The target is nitrogen regulatory protein P-II from Entomospira.

Target sequence: MSQQEKLYRIEIIANQAVRDEIIKEFTVIGCNHYTEIPLAYGKGRQEPKQGDSIWPETNIILIIYANHKTLLDIKSAIAIIKETFPHEGIKMFVLEQS

Starting antibody Fv, numbered sequentially along each chain: VH: DVQLQESGPSLVKPSQTLSLTCSVTGDSISTDAWSWIRKFPGNRLEYMGFVNYLNSTRYNPSLKSRISITRDTSKNQYYLDLNSVTTEDTATYYCANHGNDYWGQGTLVTVSA VL: DIVLTQSPATLSVTPGNSVSLSCRASQSVDEYLHWYQQKSHESPRLLIKYAEYLESGIPSRFSGSGSGTDFTLSINSVETEDFGMYFCQQGLSTPRTFGGGTKLEIK

In silico complex, binder last:
């Protein structure tokens, strides 16, 4: 199997505040096949903002099965969003399918 | 194919503002993020900052409040303004997209009295 | 700022031999390490992104490896067109930073 034929499972756990930006980038790169878990609760490392009510941090989870090219396109798109919104939590996990 | 080209003065006096334009063809600057990078004499590269599709900017802290990167999507151009220049700002200035797979040819700017 | 230290500063090689260039980060940059080539009077050219992924159009004699703090660019069977400067760059932390470069020159 060449490396170009490898498949990946990609999980993105992101603060709901950047959900729309991520989906917009997926459209731009042609990443049309993903599963969204639209509401997930988790313990974040971000401190509550001054003056805000205390709420659990809310996230989305995106699950994508992708080839090598799409993996690199997603990495680039997430990099832009992380640099644009450095205080919002975004984590990406990549597993190569064996 | 995407092409970037820098334009602006090659000589700027100390204390003035260095202003450069990057003209982009073959893609729209309404998407992606667009950056400025400079190379000093002696081959040291410095990433200066970017502006993205939301008009959000991130600057190298070493440039603090001296730098401004803006864009004009109707002209498909983005700009560098660097205030209060000194001879230490003499460098070749490059524009590049965020992934840095497309670079302009670079323009040498000399800061001299 | 994340400091990238490249070694050696200069590497002299006879065409046909293989070389490895080192880039060490002052703290982990995960896989967000990219390699560029710059020949005299030219703009930088992206060779490898995310430590190991070869950019389209780059010859397969180039390869990259590493993660975290230690990274290597390898060139198998160096060709005369490969001589020039090589830079690493991290893209994990703002500001993005470059290494000081390795000059690859003919022996």
């Amino acid at each position: 199997m060449s490396q170009q034929e490898k498949l990946y499972r990609i999980e993105i756990i992101a603060n709901q505040a950047v959900r729309d930006e991520i989906i917009k980038e997926f459209t731009v790169i042609g990443c049309n096949h993903y599963t969204e878990i639209p509401l997930a609760y988790g313990k974040g490392r971000q401190e509550p903002k001054q003056g805000d009510s205390i709420w659990p941090e809310t996230n989305i989870i995106l699950i994508i099965y992708a080839n090598h090219k799409t993996l690199l396109d997603i990495k680039s798109a997430i990099a832009i969003i992380k640099e644009t919104f450095p205080h919002e939590g975004i984590k990406m996990f990549v597993l190569e399918q064996s | 194919d995407v092409q970037l080209q820098e334009s602006g003065p090659s000589l700027v006096k100390p204390s003035q503002t260095l202003s450069l334009t990057c003209s982009v063809t073959g893609d729209s600057i309404s998407t992606d993020a667009w950056s400025w990078i400079r190379k000093f004499p002696g081959n040291r590269l410095e990433y200066m900052g970017f502006v993205n599709y939301l008009n959000s900017t991130r600057y190298n802290p070493s440039l603090k409040s001296r730098i401004s990167i803006t864009r004009d999507t109707s002209k498909n151009q983005y700009y560098l303004d660097l205030n209060s220049v000194t001879t230490e700002d003499t460098a070749t200035y490059y524009c590049a997209n965020h992934g840095n797979d497309y670079w302009g040819q670079g323009t040498l700017v000399t800061v001299s009295a | 700022d994340i400091v990238l230290t490249q070694s050696p500063a200069t590497l002299s090689v006879t065409p046909g031999n293989s070389v490895s260039l080192s880039c060490r980060a002052s703290q982990s940059v995960d896989e967000y390490l990219h390699w560029y080539q710059q020949k005299s009077h030219e703009s930088p050219r992206l060779l490898i992104k995310y430590a190991e992924y070869l950019e389209s159009g780059i010859p397969s004699r180039f390869s990259g490896s590493g993660s975290g703090t230690d990274f290597t660019l390898s060139i198998n069977s160096v060709e005369t067109e490969d001589f020039g400067m090589y830079f690493c760059q991290q893209g994990l932390s703002t500001p993005r930073t470059f290494g000081g470069g390795t000059k690859l020159e003919i022996k």

All structures and binding effects here are computed, not measured.

## VH R58Q

Q: Should VH R58Q be considered a predicted downgrade from the starting design?

A: No, essentially a lateral move. In CDR-H2, glutamine keeps arginine's hydrogen bond to the target's E83 backbone but loses its contact with P86, while VH T31 picks up target V28. The starting design remains the incumbent.

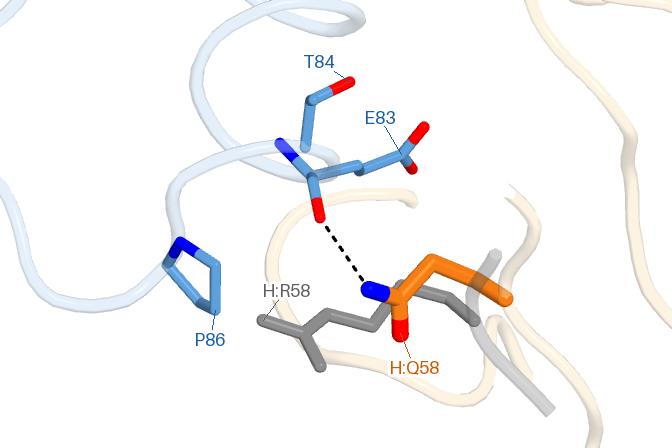
VH R58Q (old side chain gray, new orange) is shown with target E83, T84 and P86 (blue). Dashes in these pictures mark polar contacts in a single prediction; only those that persist from model to model count as bonds in the text.

## VL Y50H

Q: Is predicted binding preserved in the VL Y50H variant?

A: No, it is reduced. This CDR-L2 tyrosine lies against target K75 and hydrogen-bonds to the S76 backbone. The variant has no reliable placement, perhaps because the smaller histidine cannot span both contacts.

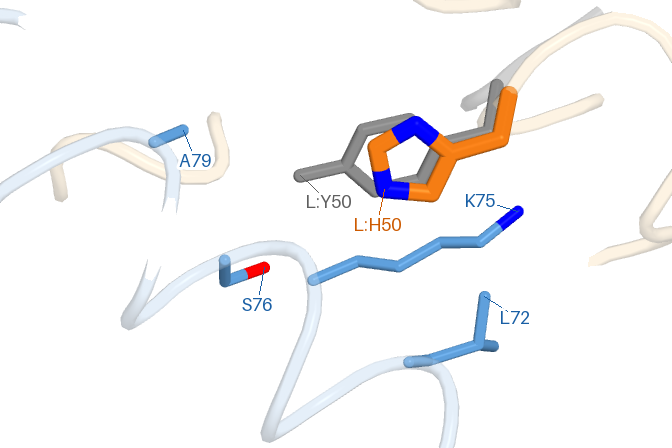
VL Y50H appears beside target L72, K75 and S76.

## VL Y53Q

Q: What verdict does VL Y53Q earn?

A: Unfavourable; predicted binding goes down. The CDR-L2 tyrosine rests on target H68 and L72. Flexible, polar glutamine probably replaces that flat surface poorly, though the variant's pose is uncertain.

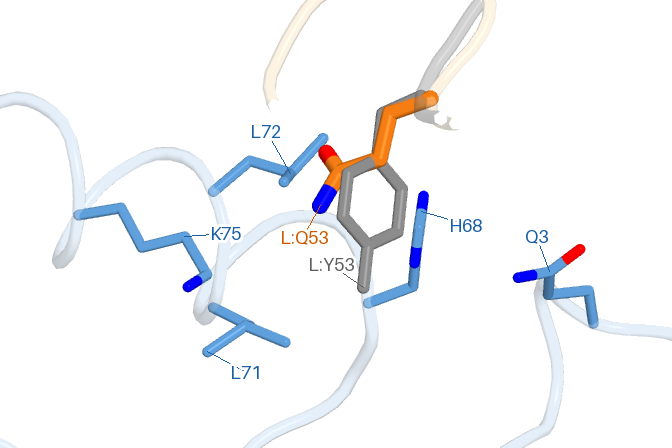
VL Y53Q is overlaid on the incumbent's pose near target H68 and L72.

## VL Y53P

Q: If we make VL Y53P, do we lose affinity?

A: Yes, predicted affinity falls, and no dependable pose emerges. Like glutamine, proline removes the aromatic ring from target H68 and L72, and it may also distort the loop.

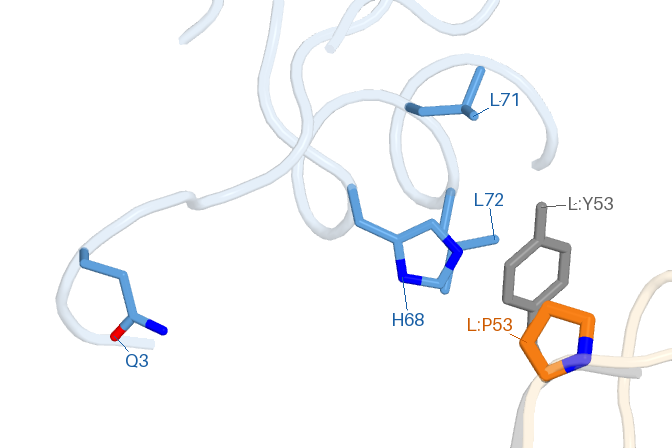
VL Y53P is shown with target H68, L71 and L72.

## VH G99Y + VL Y32F

Q: Is VH G99Y + VL Y32F a downgrade from the incumbent?

A: No, a predicted upgrade, and it becomes the incumbent. In CDR-H3, tyrosine reaches target I29 where glycine makes no lasting contact. In CDR-L1, the old tyrosine only grazes target K82 and M92, whereas phenylalanine settles against L72 and K75. Added nonpolar packing may explain the gain, but neither substitution can be credited alone.

The pose also shifts. VL E31 and Y50 meet target L72, and VL Y50 reaches target K69. VH F50 and R58 lose their packing against target E83 and P86 respectively, and VH Y53 loses its hydrogen bond to target E25.

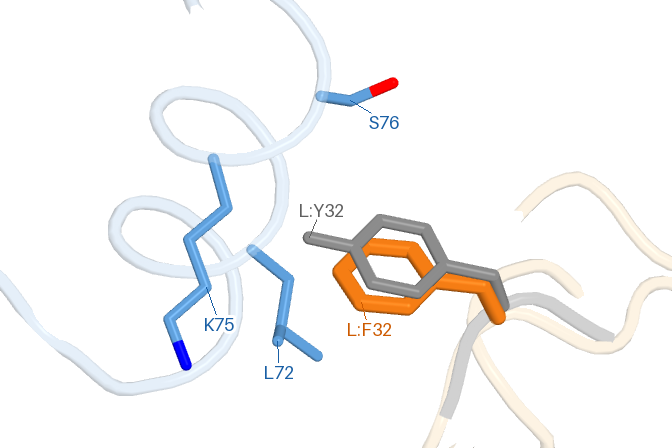
VL Y32F appears with target L72, K75 and S76, the old binder overlaid on the new pose.

## VH Y53H

Q: Does the VH Y53H variant preserve predicted binding?

A: Essentially yes, and the incumbent stays. Histidine retains this CDR-H2 tyrosine's packing against target E21 and K24 and adds a hydrogen bond to E21, so either ring seems to serve.

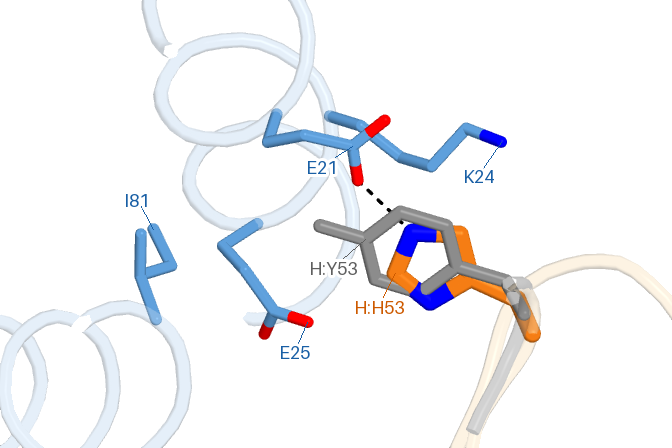
VH Y53H is shown with target E21, K24 and E25.

## VL R96P

Q: What is the verdict on VL R96P?

A: Neutral; predicted binding is flat, and proline is not adopted. This CDR-L3 arginine forms a salt bridge with target E83 in the starting design but has no stable contact in the incumbent. Proline makes none either, so there is probably little to lose.

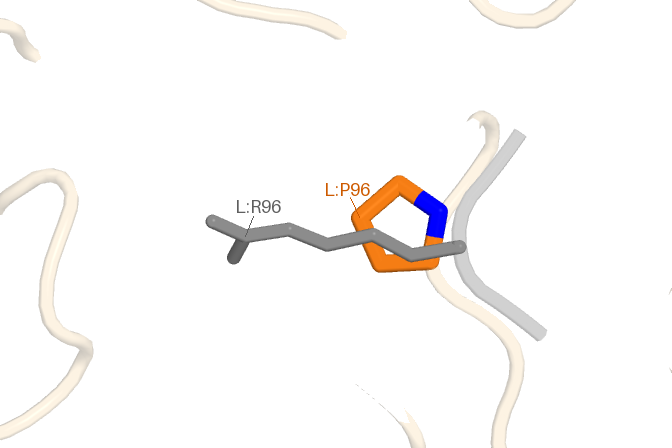
VL R96P is shown with no target residue close enough to draw.

## VL E31D + VL E52Y

Q: Does VL E31D + VL E52Y cost affinity?

A: Yes, predicted affinity falls steeply. In the incumbent, VL E31 leans on target L72, and VL E52 skims target Q3, Q4 and H68. Aspartate may be too short or tyrosine too bulky, but the variant gives no trustworthy pose to check.

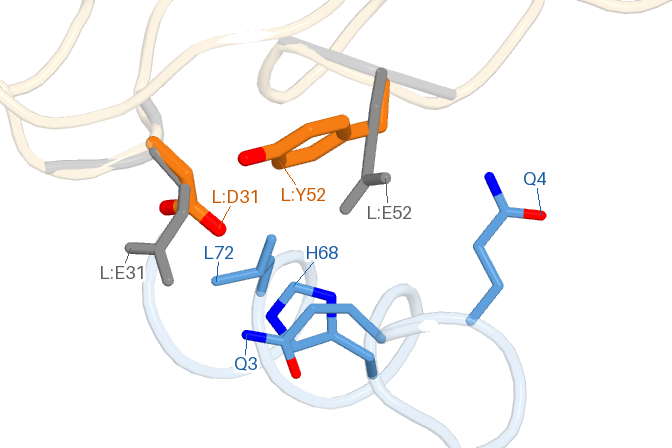
VL E31D + VL E52Y is overlaid on the incumbent's pose near target Q3, Q4, H68 and L72.

## VH L54Y + VL E31F + VL Y50K

Q: Should VH L54Y + VL E31F + VL Y50K count as a downgrade?

A: Yes, a large predicted downgrade, with no reliable pose. Bulky rings replace VH L54, against target E21 and F85, and VL E31, against target L72. Lysine displaces a tyrosine that covers target K69, L72 and D73 and hydrogen-bonds to D73. Any of these could be responsible.

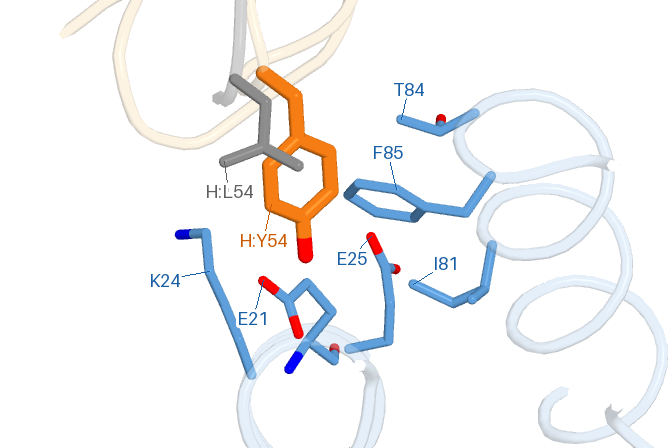
VH L54Y appears beside target E21, T84 and F85.

## VL K49L

Q: Is predicted binding preserved with VL K49L?

A: Yes, essentially, though the incumbent keeps lysine. This framework residue forms a salt bridge with target D73, while leucine merely brushes K69 and D73. The bridge apparently contributes little.

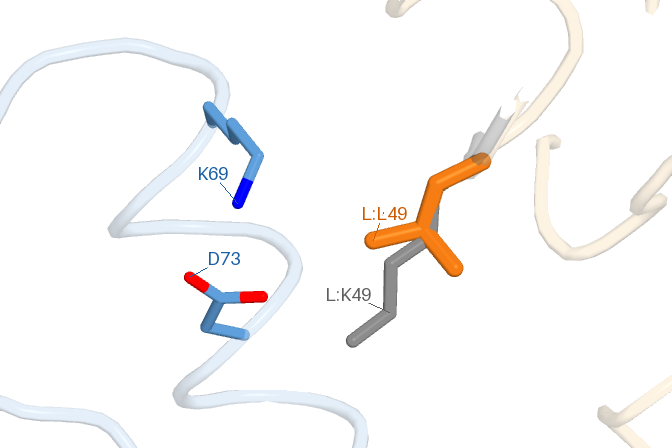
VL K49L is shown with target K69 and D73.

## VH H98D + VL Y53G

Q: How should we judge VH H98D + VL Y53G?

A: Very unfavourable; predicted binding drops sharply, leaving the pose unresolved. VH H98 lies on target I80, a nonpolar neighbour unlikely to suit aspartate. Glycine removes the VL side chain that contacts target Q4, H68 and K69 and hydrogen-bonds to H68. Both changes could hurt.

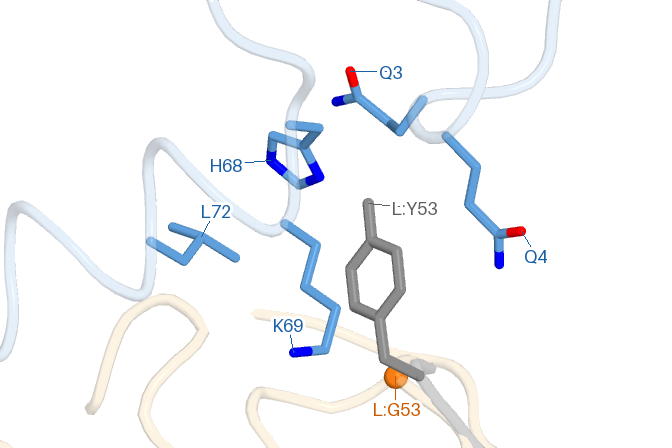
VL Y53G is overlaid on the incumbent's pose near target Q4, H68 and K69.

## VH S30E + VH R58K + VL Y50M

Q: If we make VH S30E + VH R58K + VL Y50M, do we lose affinity?

A: Yes, predicted affinity falls. Methionine keeps only target L72 among the tyrosine's partners. Lysine loses arginine's hydrogen bond to the target's E83 backbone, and glutamate finds no steady partner where serine grazes target K24.

Elsewhere, VL F32 leaves target L72, VL T94 loses its hydrogen bond to target E83, and VH D32 approaches the like-charged target E25. These changes seem to outweigh new contacts from VH T31 and F50.

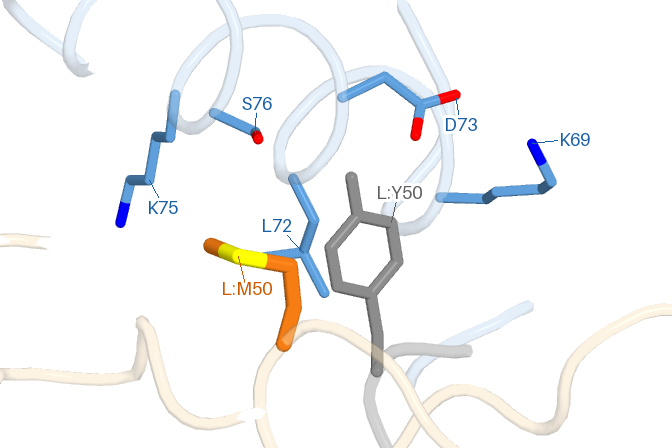
VL Y50M appears with target K69, L72 and D73.

## VH F50L

Q: Is VH F50L a predicted step down from the incumbent?

A: No, a sideways move that is not carried forward. This CDR-H2 phenylalanine hardly reaches target E83, and leucine has no persistent contact. VH R58 gains a salt bridge with target E83, without evident benefit.

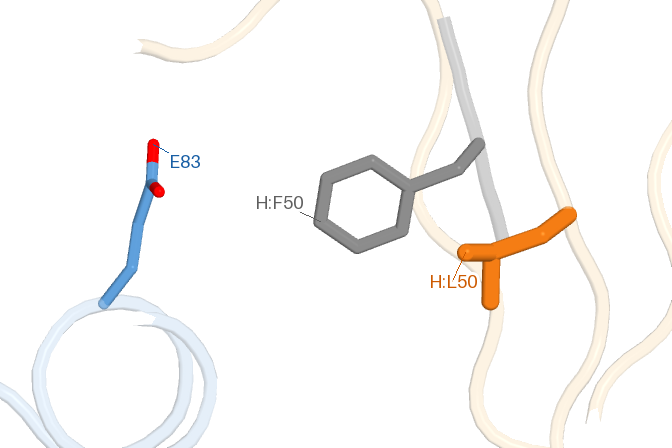
VH F50L is shown with target E83.

## VH N52Q + VH S56N + VL Y53N

Q: Does VH N52Q + VH S56N + VL Y53N preserve predicted binding?

A: No, it is greatly reduced, and the placement is uncertain. VH N52 hydrogen-bonds to target T84 and VH S56 grazes it, so longer side chains may fit poorly. Losing the VL Y53 ring beside target H68 is also a plausible cause, given the single substitutions there.

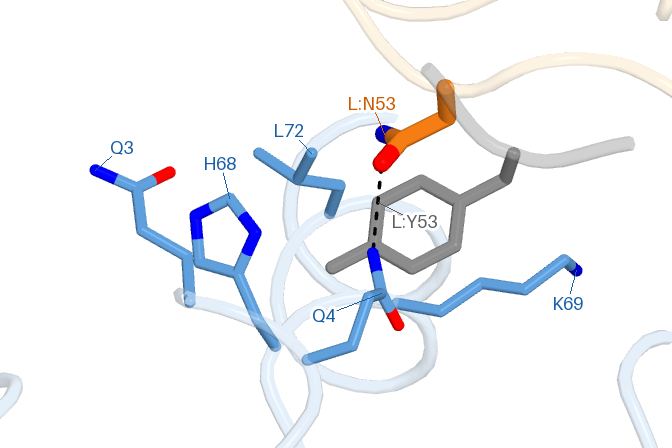
VL Y53N appears beside target Q4, H68 and K69.

## VH D32R

Q: What verdict would you give VH D32R?

A: Favourable; predicted binding goes up, making this the incumbent. In CDR-H1, aspartate scarcely reaches target V28, whereas arginine's long side chain lies against it. Reversing the charge may also suit the acidic target E25 nearby, although no salt bridge appears.

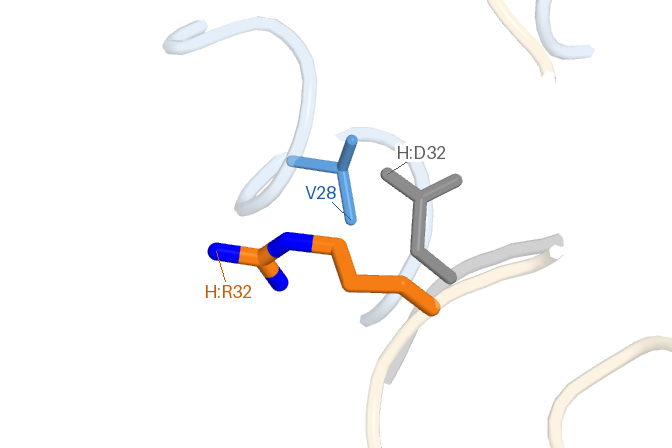
VH D32R is shown with target V28.

## VH S56A + VL Y50W

Q: Do we lose affinity with VH S56A + VL Y50W?

A: Yes, predicted affinity plunges, with no convincing pose. VH S56 has no stable contact, while VL Y50 covers target K69, L72 and D73 and now hydrogen-bonds to both D73 and S76. Tryptophan, larger and lacking the hydroxyl, is the likelier cause, though it is not tested alone.

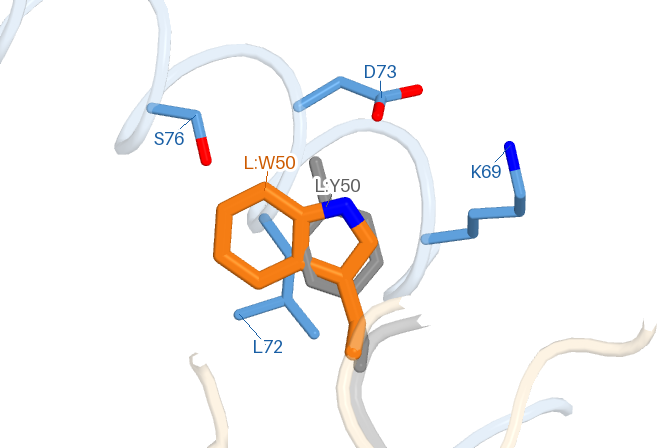
VL Y50W is overlaid on the incumbent's pose near target K69, L72, D73 and S76.

## VL Y50Q

Q: Should VL Y50Q be considered a downgrade?

A: Yes, a large predicted downgrade, and the variant cannot be placed reliably. Glutamine can form hydrogen bonds but has no ring to cover target K69 and L72. Together, the variants here suggest that tyrosine's shape and hydroxyl both matter.

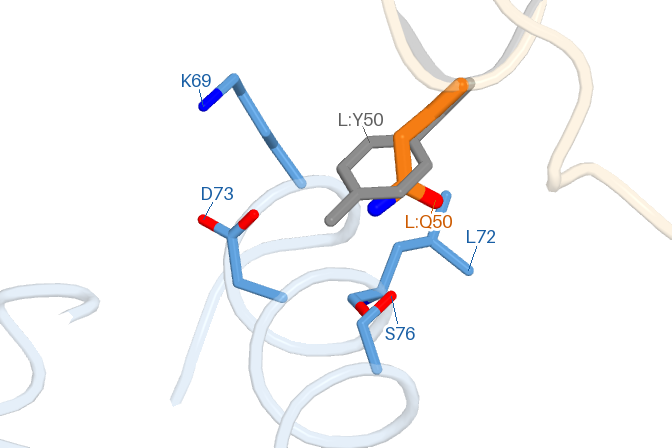
VL Y50Q is overlaid on the incumbent's pose beside target K69, L72, D73 and S76.

## VH N52A + VH L54A + VH R58K

Q: Is predicted binding preserved in VH N52A + VH L54A + VH R58K?

A: Preserved and improved, so all three are kept. In CDR-H2, the alanines give up asparagine's hydrogen bond to target T84 and leucine's packing against target E21 and F85. Lysine loses a glancing contact with target E83.

In exchange, VH A33 meets target I80, and VH Y53 hydrogen-bonds to target E25 and rests on F85. Smaller side chains may let these neighbours settle closer, but the individual contributions are unknown.

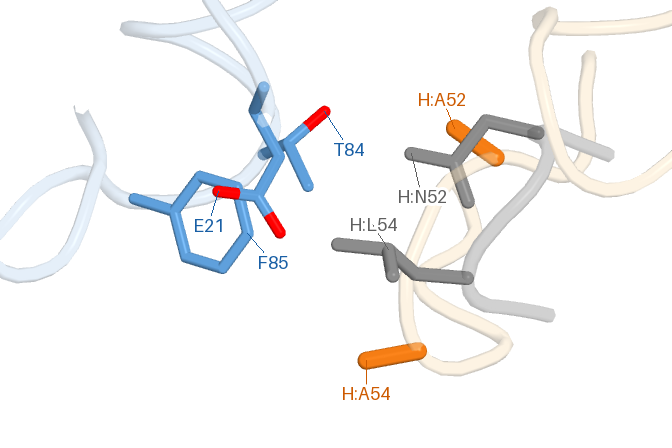
VH N52A + VH L54A appears with target E21, T84 and F85.

## What the target wants

The best design carries VH D32R + N52A + L54A + R58K + G99Y and VL Y32F. Its predicted binding is far better than the starting design's, with moderate confidence in the modelled interface.

Final sequence: VH: DVQLQESGPSLVKPSQTLSLTCSVTGDSISTRAWSWIRKFPGNRLEYMGFVAYANSTKYNPSLKSRISITRDTSKNQYYLDLNSVTTEDTATYYCANHYNDYWGQGTLVTVSA VL: DIVLTQSPATLSVTPGNSVSLSCRASQSVDEFLHWYQQKSHESPRLLIKYAEYLESGIPSRFSGSGSGTDFTLSINSVETEDFGMYFCQQGLSTPRTFGGGTKLEIK

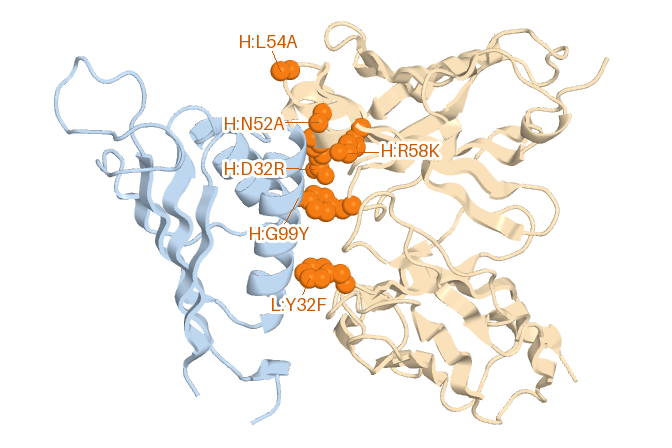
The final complex shows the target in pale blue, the binder in pale orange and the substituted side chains as orange spheres.

On VL, the predictions favour tyrosines at 50 and 53, combining ring packing with hydrogen bonds along the target's helix from H68 to S76. VL E31 and F32 add contact with target L72.

On VH, they favour long or aromatic side chains by target V28 and I29: R32, which helps alone, and Y99, which arrives together with VL F32. VH A33 and H98 cover target I80. CDR-H2 does best with a polar ring at 53, spanning target E21, E25 and F85, and small neighbours at 52 and 54, tested only alongside VH K58.

VL 49 and 96 and VH 50 and 58 tolerate the single substitutions tried. Above all, the predictions favour leaving VL Y50 and Y53 alone, since every variant replacing either fares worse.